# Mutational analysis of a minibinder against a hemerythrin-like protein

The target is a hemerythrin-like domain-containing protein from Planctomycetota.

Target sequence: MNDVPPLFTRVDISAGSAGPPARSSPAGDLSETNRLLQEMVAQQRRSCDLLTELLAQVSLQQRQRAAELKTWKEANPELATSCRRAAESLSKVHTEFLASIAQEAAENADDFTDSEYALGEFIDRYGPRLAHFNGVLQLFAQLGAPLPPSEASAEG

Starting binder sequence: GSLSRRRRRRRARRLDAKLELFERFSRRLIRLIRRYIDRNGPGSPPTLETGRTIFIIALVAFALVIEASDDEDELDDFFERHMRQIRRLLKR

Predicted complex (target, then binder):
């Protein structure tokens, strides 16, 4: 790292682009620069093509998961309804627990300011439990969500 | 007041205990289903479907019961009984 370019030098000057062509430059340097630019454009295009393919693969996986979920819901409509009810039950308990935690944090705010150990214990106590419960809640919400209307589902 | 604070602390501890039971038993359920799948063919679609269905049914039951009860001993007993029922079901 030899030099850090000044930040404002690149931003300040945009005038003078209408100057004469640099025909007095060595032709080999200009031709090599054009070749490297063409290679850069080709590599950029290849990178964009690979990103497009990656996005298509991610989208395919999501559609496959959605189709499997739809098939499961059609085969298990009563259980899917029970998952929706379970999501409602867990959400109620989760909200009550979050309110309890928030109140405890508010009542102990001075202790957290005075001791990083007290804050660390608080986070360690409740953090993993909240993460687990939120994961289960998301699962039930997904399984219990109503199927969107679709004429394509007849393709069976 | 101090009565309000003590009541809120008591509620927080009950909720924490319920969530701890739910987490502990859901992790035990996951291990039980995984063992069933491994024992009966992890590449078998009927085995995977059976394991998934039983897992979801049991987890729904656990979730509904934790809302319905504040009695930690009652919840623990319910979860233990259902774990035994699930083990018997998975033996065929």
């Amino acid at each position: 790292m030899n030099d850090v370019p000044p930040l404002f030098t690149r931003v300040d000057i945009s005038a003078g682009s209408a100057g004469p062509p640099a025909r007095s430059s060595p032709a080999g340097d200009l031709s090599e620069t054009n070749r490297l630019l063409q290679e850069m454009v080709a590599q950029q295009r290849r990178s964009c093509d690979l990103l497009t393919e990656l996005l298509a693969q991610v989208s395919l996986q999501q559609r496959q998961r959605a189709a499997e979920l739809k098939t499961w819901k059609e085969a298990n409509p009563e259980l899917a309804t029970s998952c929706r009810r379970a999501a409602e039950s867990l959400s109620k308990v989760h909200t009550e627990f979050l309110a309890s935690i928030a109140q405890e944090a508010a009542e102990n705010a001075d202790d957290f300011t005075d001791s990083e150990y007290a804050l660390g214990e608080f986070i360690d106590r409740y953090g993993p439990r909240l993460a687990h419960f939120n994961g289960v809640l998301q699962l039930f919400a997904q399984l219990g969500a109503p199927l969107p209307p679709s004429e394509a589902s007849a393709e069976g | 007041g101090s009565l309000s604070r003590r009541r809120r602390r008591r509620r927080a501890r009950r909720l924490d205990a319920k969530l701890e039971l739910f987490e502990r038993f859901s992790r035990r359920l996951i291990r039980l289903i995984r063992r069933y799948i491994d024992r009966n063919g992890p590449g078998s679609p009927p085995t995977l479907e059976t394991g998934r269905t039983i897992f979801i049914i049991a987890l729904v039951a656990f979730a509904l019961v934790i809302e319905a009860s504040d009695d930690e001993d009652e919840l623990d007993d319910f979860f233990e009984r259902h774990m035994r029922q699930i083990r018997r079901l998975l033996k065929r």

Every structure and binding outcome described here is computed rather than measured.

## 1. D16Y + T53N

In the binder's first helix, D16 lies against target Y126 and forms a salt bridge with R129. In its second helix, T53 grazes target L79. The predicted effect is positive, and this variant becomes the baseline.

Y16 packs against target F97, S100 and Y126 and hydrogen-bonds to E104 and the S100 backbone, while N53 hydrogen-bonds to W72. These gains apparently outweigh the lost salt bridges, including one from binder R8 to target E107, although neither mutation can be credited alone.

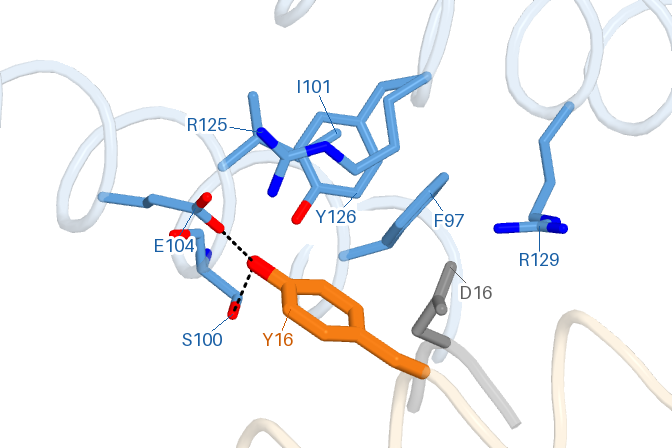
D16Y beside target F97, S100, E104, Y126 and R129, with the old side chain gray, the new one orange and target residues blue. In every panel, a dashed line is a polar contact in that particular model; a bond that most other predictions lack is treated as absent in the text.

## 2. L59S + V60I

Both positions are in the second helix, where L59 contacts target V136 and F140, and V60 contacts S82, C83, A86 and F140. Predicted affinity falls sharply.

No reliable binding pose emerges. Serine removes hydrophobic surface and isoleucine may crowd a snug site, so either could be responsible.

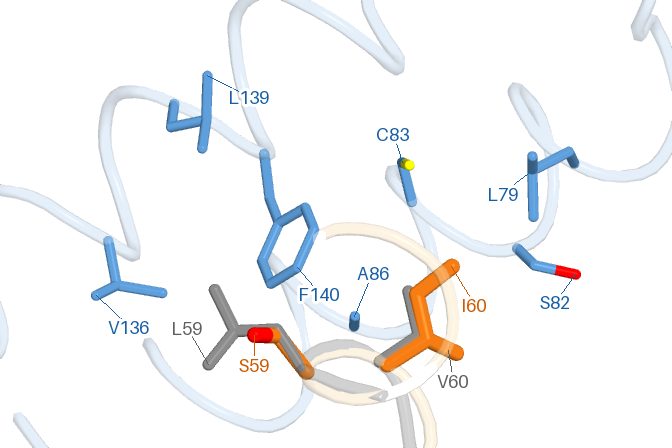
L59S + V60I with target S82, C83, A86, V136 and F140.

## 3. L19E + I57Y

L19, in the first helix, rests on target V93, F97 and F133; I57, in the second, rests on L79. The variant is expected to be a much weaker binder.

Its position on the target is uncertain. Burying a carboxylate among nonpolar side chains is a likely cost, though the bulky tyrosine may contribute.

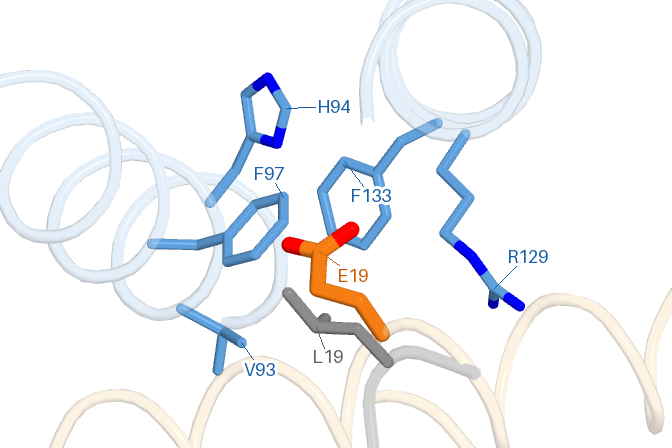
L19E with target V93, F97, R129 and F133.

## 4. E20Y + N53Y

First-helix E20 lies against target R129, and N53 hydrogen-bonds to W72. The pair is computed to be unfavorable, so the baseline stands.

Y20 still touches R129. Y53 trades the W72 hydrogen bond for one to N76 and packs against W72, N76 and L79. Despite these contacts, the loss of an acid near R129, or of binder Y16's packing on target S100, may tip the balance.

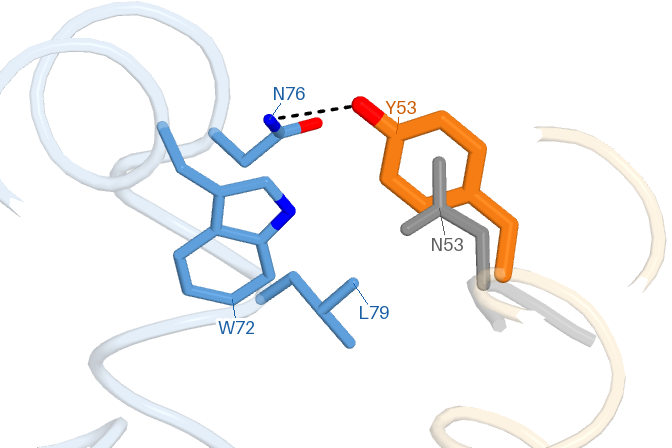
N53Y with target W72, N76 and L79.

## 5. Y16R + I56M

Y16 packs and hydrogen-bonds around target F97, S100, E104 and Y126, while second-helix I56 touches W72, L79 and L143. The modelled interface deteriorates severely.

The binder cannot be placed with confidence. Arginine would bring positive charge near target R129, and flexible methionine may fit less well than branched isoleucine; their effects cannot be separated.

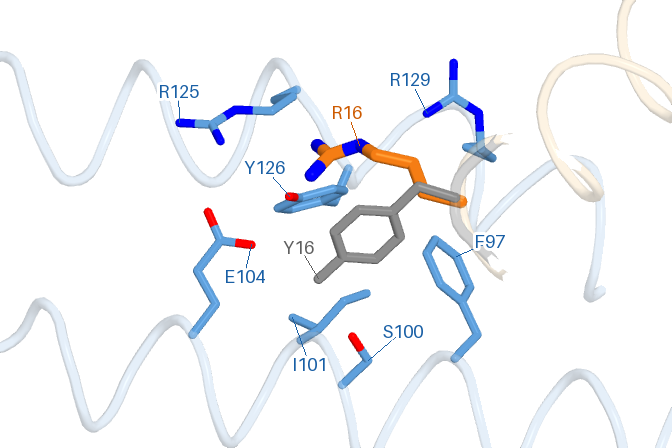
Y16R overlaid on the baseline pose, with target F97, S100, E104, Y126 and R129.

## 6. F22L

From the first helix, F22 reaches target L90, F133 and V136. The predicted effect of this single mutation is strongly negative.

The prediction settles on no dependable pose. Leucine is also hydrophobic, which suggests that the site needs the size or flat shape of the ring.

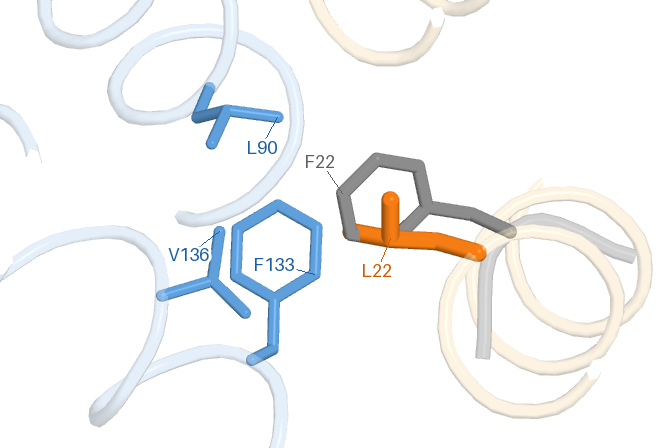
F22L with target L90, F133 and V136.

## 7. L59A

This mutation shortens the side chain that contacts target V136 and F140. Predicted affinity falls.

A59 keeps F140 but no longer reaches V136, and binder L19 loses target V93. Reduced hydrophobic packing probably explains the result, which a restored salt bridge from binder R8 to target E107 does not offset.

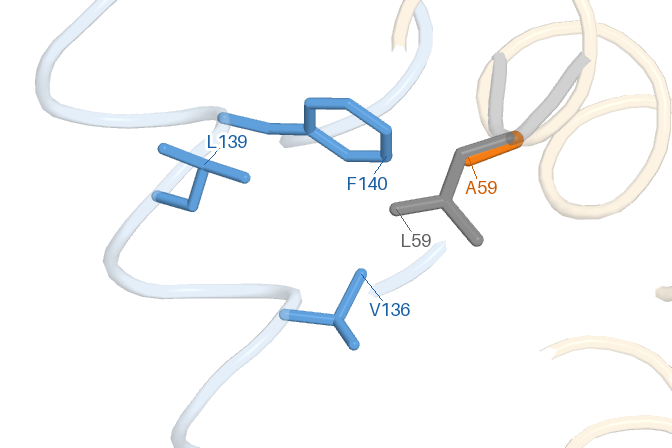
L59A with target V136, L139 and F140.

## 8. Y16M + R52V

Y16 hydrogen-bonds to target S100 and E104 besides packing there on F97 and Y126, whereas second-helix R52 only brushes W72. This variant is expected to be a far weaker binder.

M16 contacts target F97, R125 and Y126 without either hydrogen bond, and V52 makes no lasting contact. Losing the tyrosine is a plausible cause, but R52V may share the responsibility.

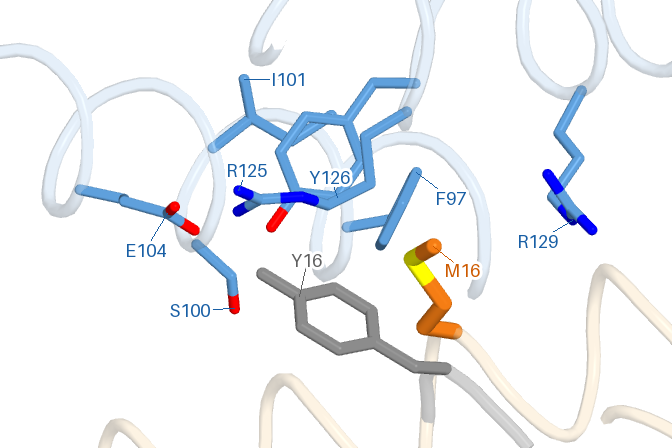
Y16M with target F97, S100, E104, R125 and Y126.

## 9. R9Y + Y16L

R9, early in the first helix, has marginal contact with target E107, and Y16 spans the patch from F97 to Y126. The modelled interface deteriorates.

Y9 finds no stable partner. Like methionine, L16 touches target F97, R125 and Y126 but cannot replace the tyrosine's hydrogen bonds. Hydrophobicity alone seems insufficient here, although the second mutation again limits the inference.

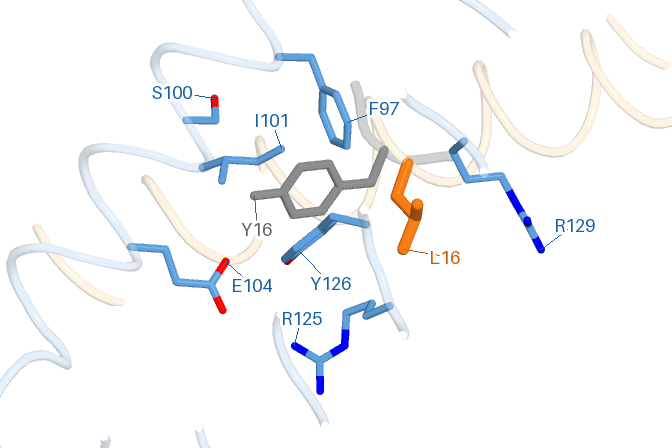
Y16L with target F97, S100, E104, R125 and Y126.

## 10. L59E

An acid replaces the leucine lying against target V136 and F140. The mutation is computed to be highly unfavorable.

No credible pose is found. Alanine was less damaging, suggesting that burying a charge in this nonpolar patch costs more than leaving it underfilled.

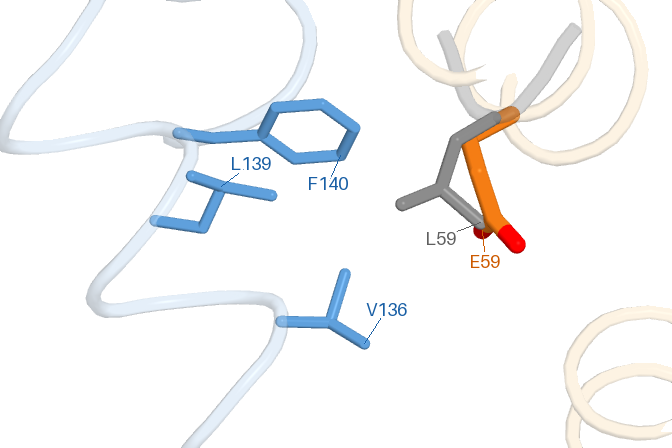
L59E overlaid on the baseline pose, with target V136, L139 and F140.

## 11. L15M + E23P

In the first helix, L15 contacts target E96 and F97, while E23 touches H132 and forms a salt bridge with R129. Predicted affinity falls steeply.

The binding mode becomes uncertain. Proline would remove the salt bridge and probably distort the helix next to binder F22, but an effect of L15M cannot be excluded.

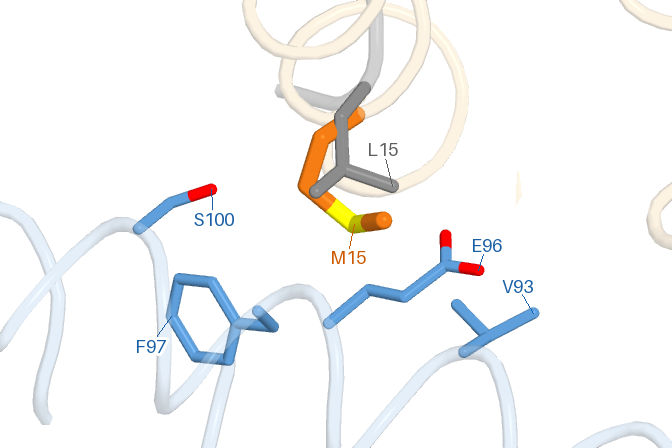
L15M with target V93, E96, F97 and S100.

## 12. L19A

Alanine replaces the leucine that meets target V93, F97 and F133. The modelled interface improves, and L19A joins the baseline.

A19 gives up V93 but retains F97 and F133 and adds R129, while binder A63 gains contact with target F140. A small, helix-favoring residue may let the binder settle closer. This also fits the earlier result with glutamate, which is both larger and charged.

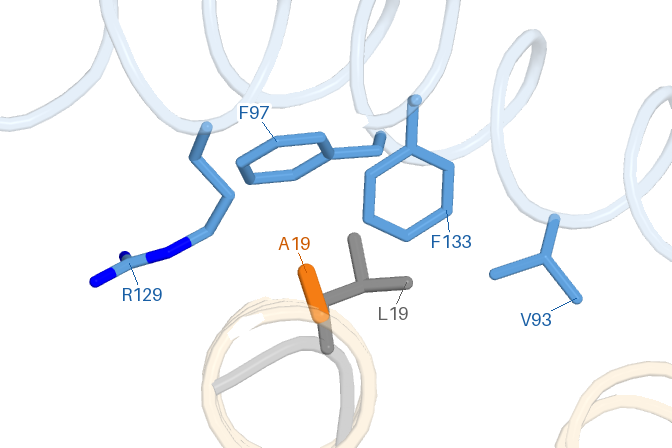
L19A with target V93, F97, R129 and F133.

## 13. F22M + L64G

In the new baseline, F22 touches target L90, H132, F133 and V136, and second-helix L64 touches R85. The predicted effect is strongly negative.

The complex has no well-defined arrangement. Removing the ring was already costly in F22L, and glycine could additionally destabilize the second helix.

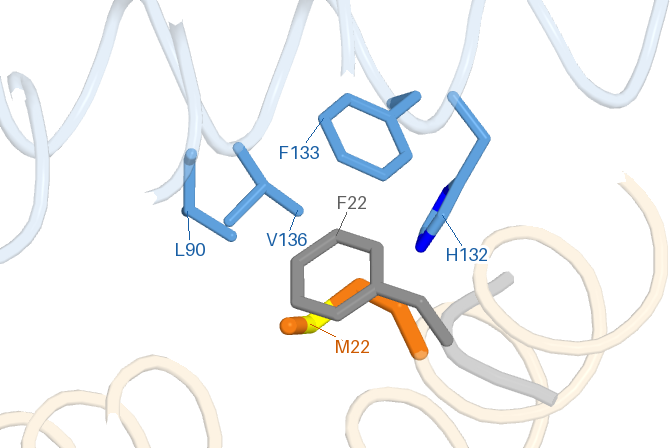
F22M with target L90, H132, F133 and V136.

## 14. V60A

V60 sits among target S82, C83, A86 and F140. With alanine there, the design is expected to be a much weaker binder.

A60 retains only F140. Binder A19, R27 and A63 also lose their contacts with target R129, H132 and F140, respectively. Valine's branches appear to fill a pocket that helps seat the whole binder.

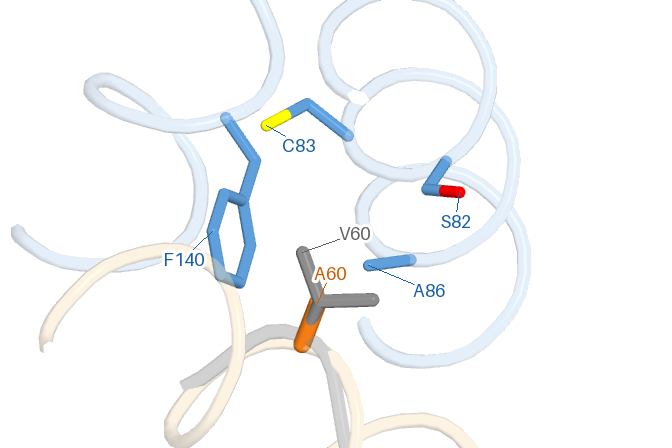
V60A with target S82, C83, A86 and F140.

## 15. A12R

A12, in the first helix, only skims target S100. Predicted affinity rises, and A12R is carried into the baseline.

R12 packs against target E104 and forms a salt bridge with E107; binder L15 and Y16 also gain packing on target F97 and I101, respectively. The long, positive side chain likely suits an acidic edge that alanine cannot reach.

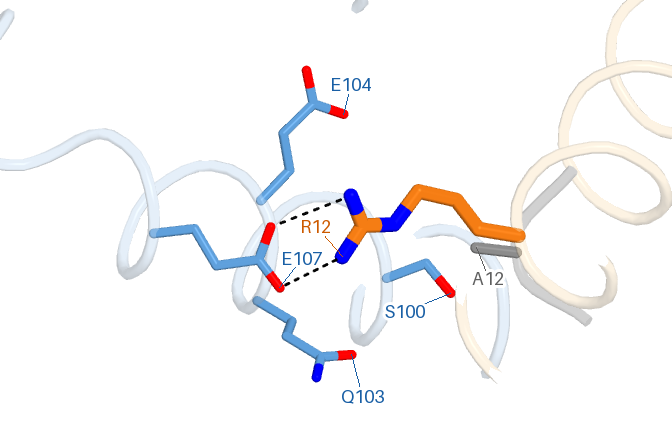
A12R with target S100, Q103, E104 and E107.

## 16. D38Q

D38, late in the first helix, has no persistent contact with the target. Predicted affinity is essentially unchanged, and the baseline keeps aspartate.

Q38 likewise stays clear of the target, which probably explains why removing the charge matters so little.

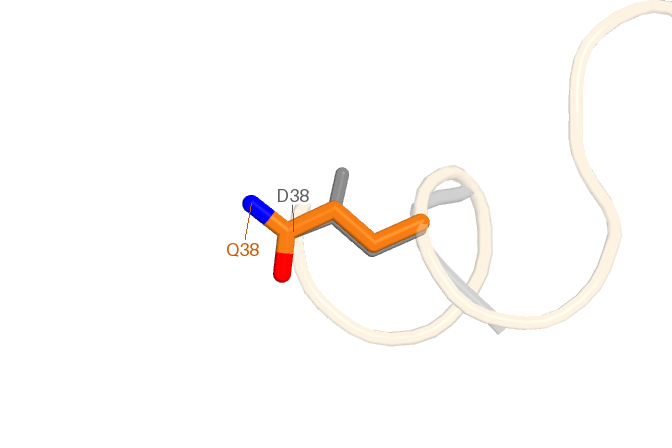
D38Q, with no target residue near enough to be drawn.

## 17. F22L

Leucine again replaces the ring contacting target L90, F133 and V136, now in a baseline containing A19 and R12. The mutation is computed to be very unfavorable.

L22 keeps F133 and V136 but loses L90. Binder R12 switches its salt bridge from target E107 to E104, and binder Y16 lets go of target S100. Incomplete filling of this site may shift the first helix.

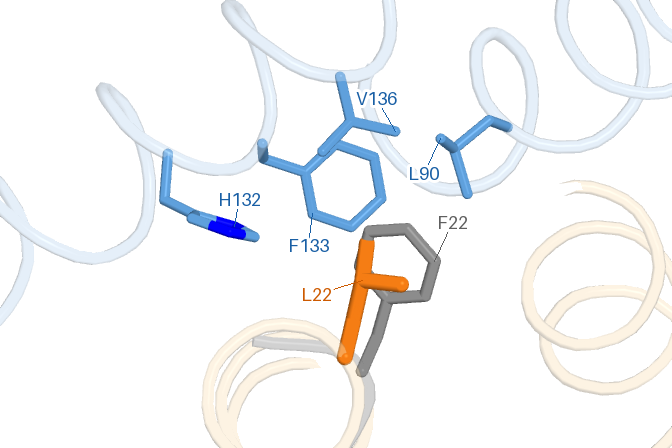
F22L with target L90, H132, F133 and V136.

## 18. V60A

The valine touching target S82, C83, A86 and F140 is shortened again, this time with R12 present. The modelled interface deteriorates markedly.

A60 once more reaches only F140, and binder A63 loses that residue. New contacts from binder L64 to target R85 and A86 apparently cannot compensate for the underfilled pocket.

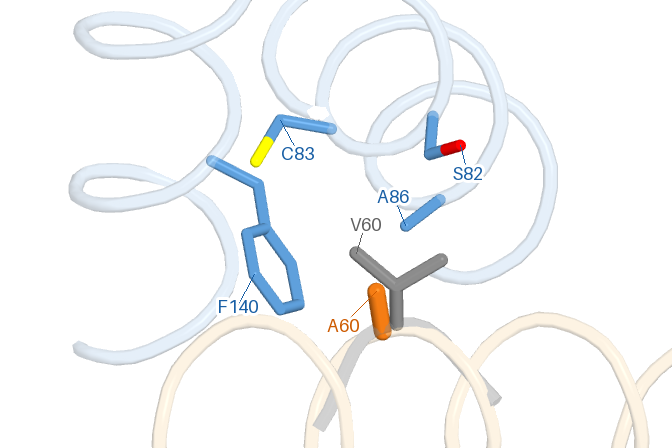
V60A with target S82, C83, A86 and F140.

## Final design and interface preferences

The best design is variant 15, which carries A12R + D16Y + L19A + T53N. It has a confidently modelled interface and is expected to be a much stronger binder than the starting design.

Final binder sequence: GSLSRRRRRRRRRRLYAKAELFERFSRRLIRLIRRYIDRNGPGSPPTLETGRNIFIIALVAFALVIEASDDEDELDDFFERHMRQIRRLLKR

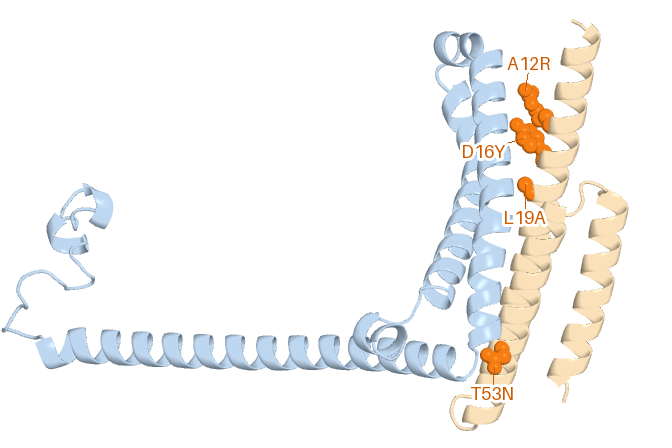
The final complex, with the target pale blue, the binder pale orange and side chains that differ from the start as orange spheres.

The predictions favor a hydrophobic center with closely matched side chains. Single mutations support an aromatic ring at binder position 22 against target L90, F133 and V136, leucine at 59 against V136 and F140, and valine at 60 beside S82, C83 and A86. At 19, facing target F97 and F133, alanine is preferred to leucine.

Around this center, the models favor complementary polar groups. Arginine at binder position 12 reaches the target's acidic E104 and E107. Tyrosine at 16 combines packing with hydrogen bonds to target S100 and E104, and asparagine at 53 hydrogen-bonds to W72, although both were tested only in paired mutations. Binder E23 and E67 retain salt bridges to target R129 and K92, respectively.

The predictions argue against shrinking binder positions 22, 59 or 60 and against burying charge in the hydrophobic center. With less direct evidence, they also discourage proline or glycine within the contacting helices.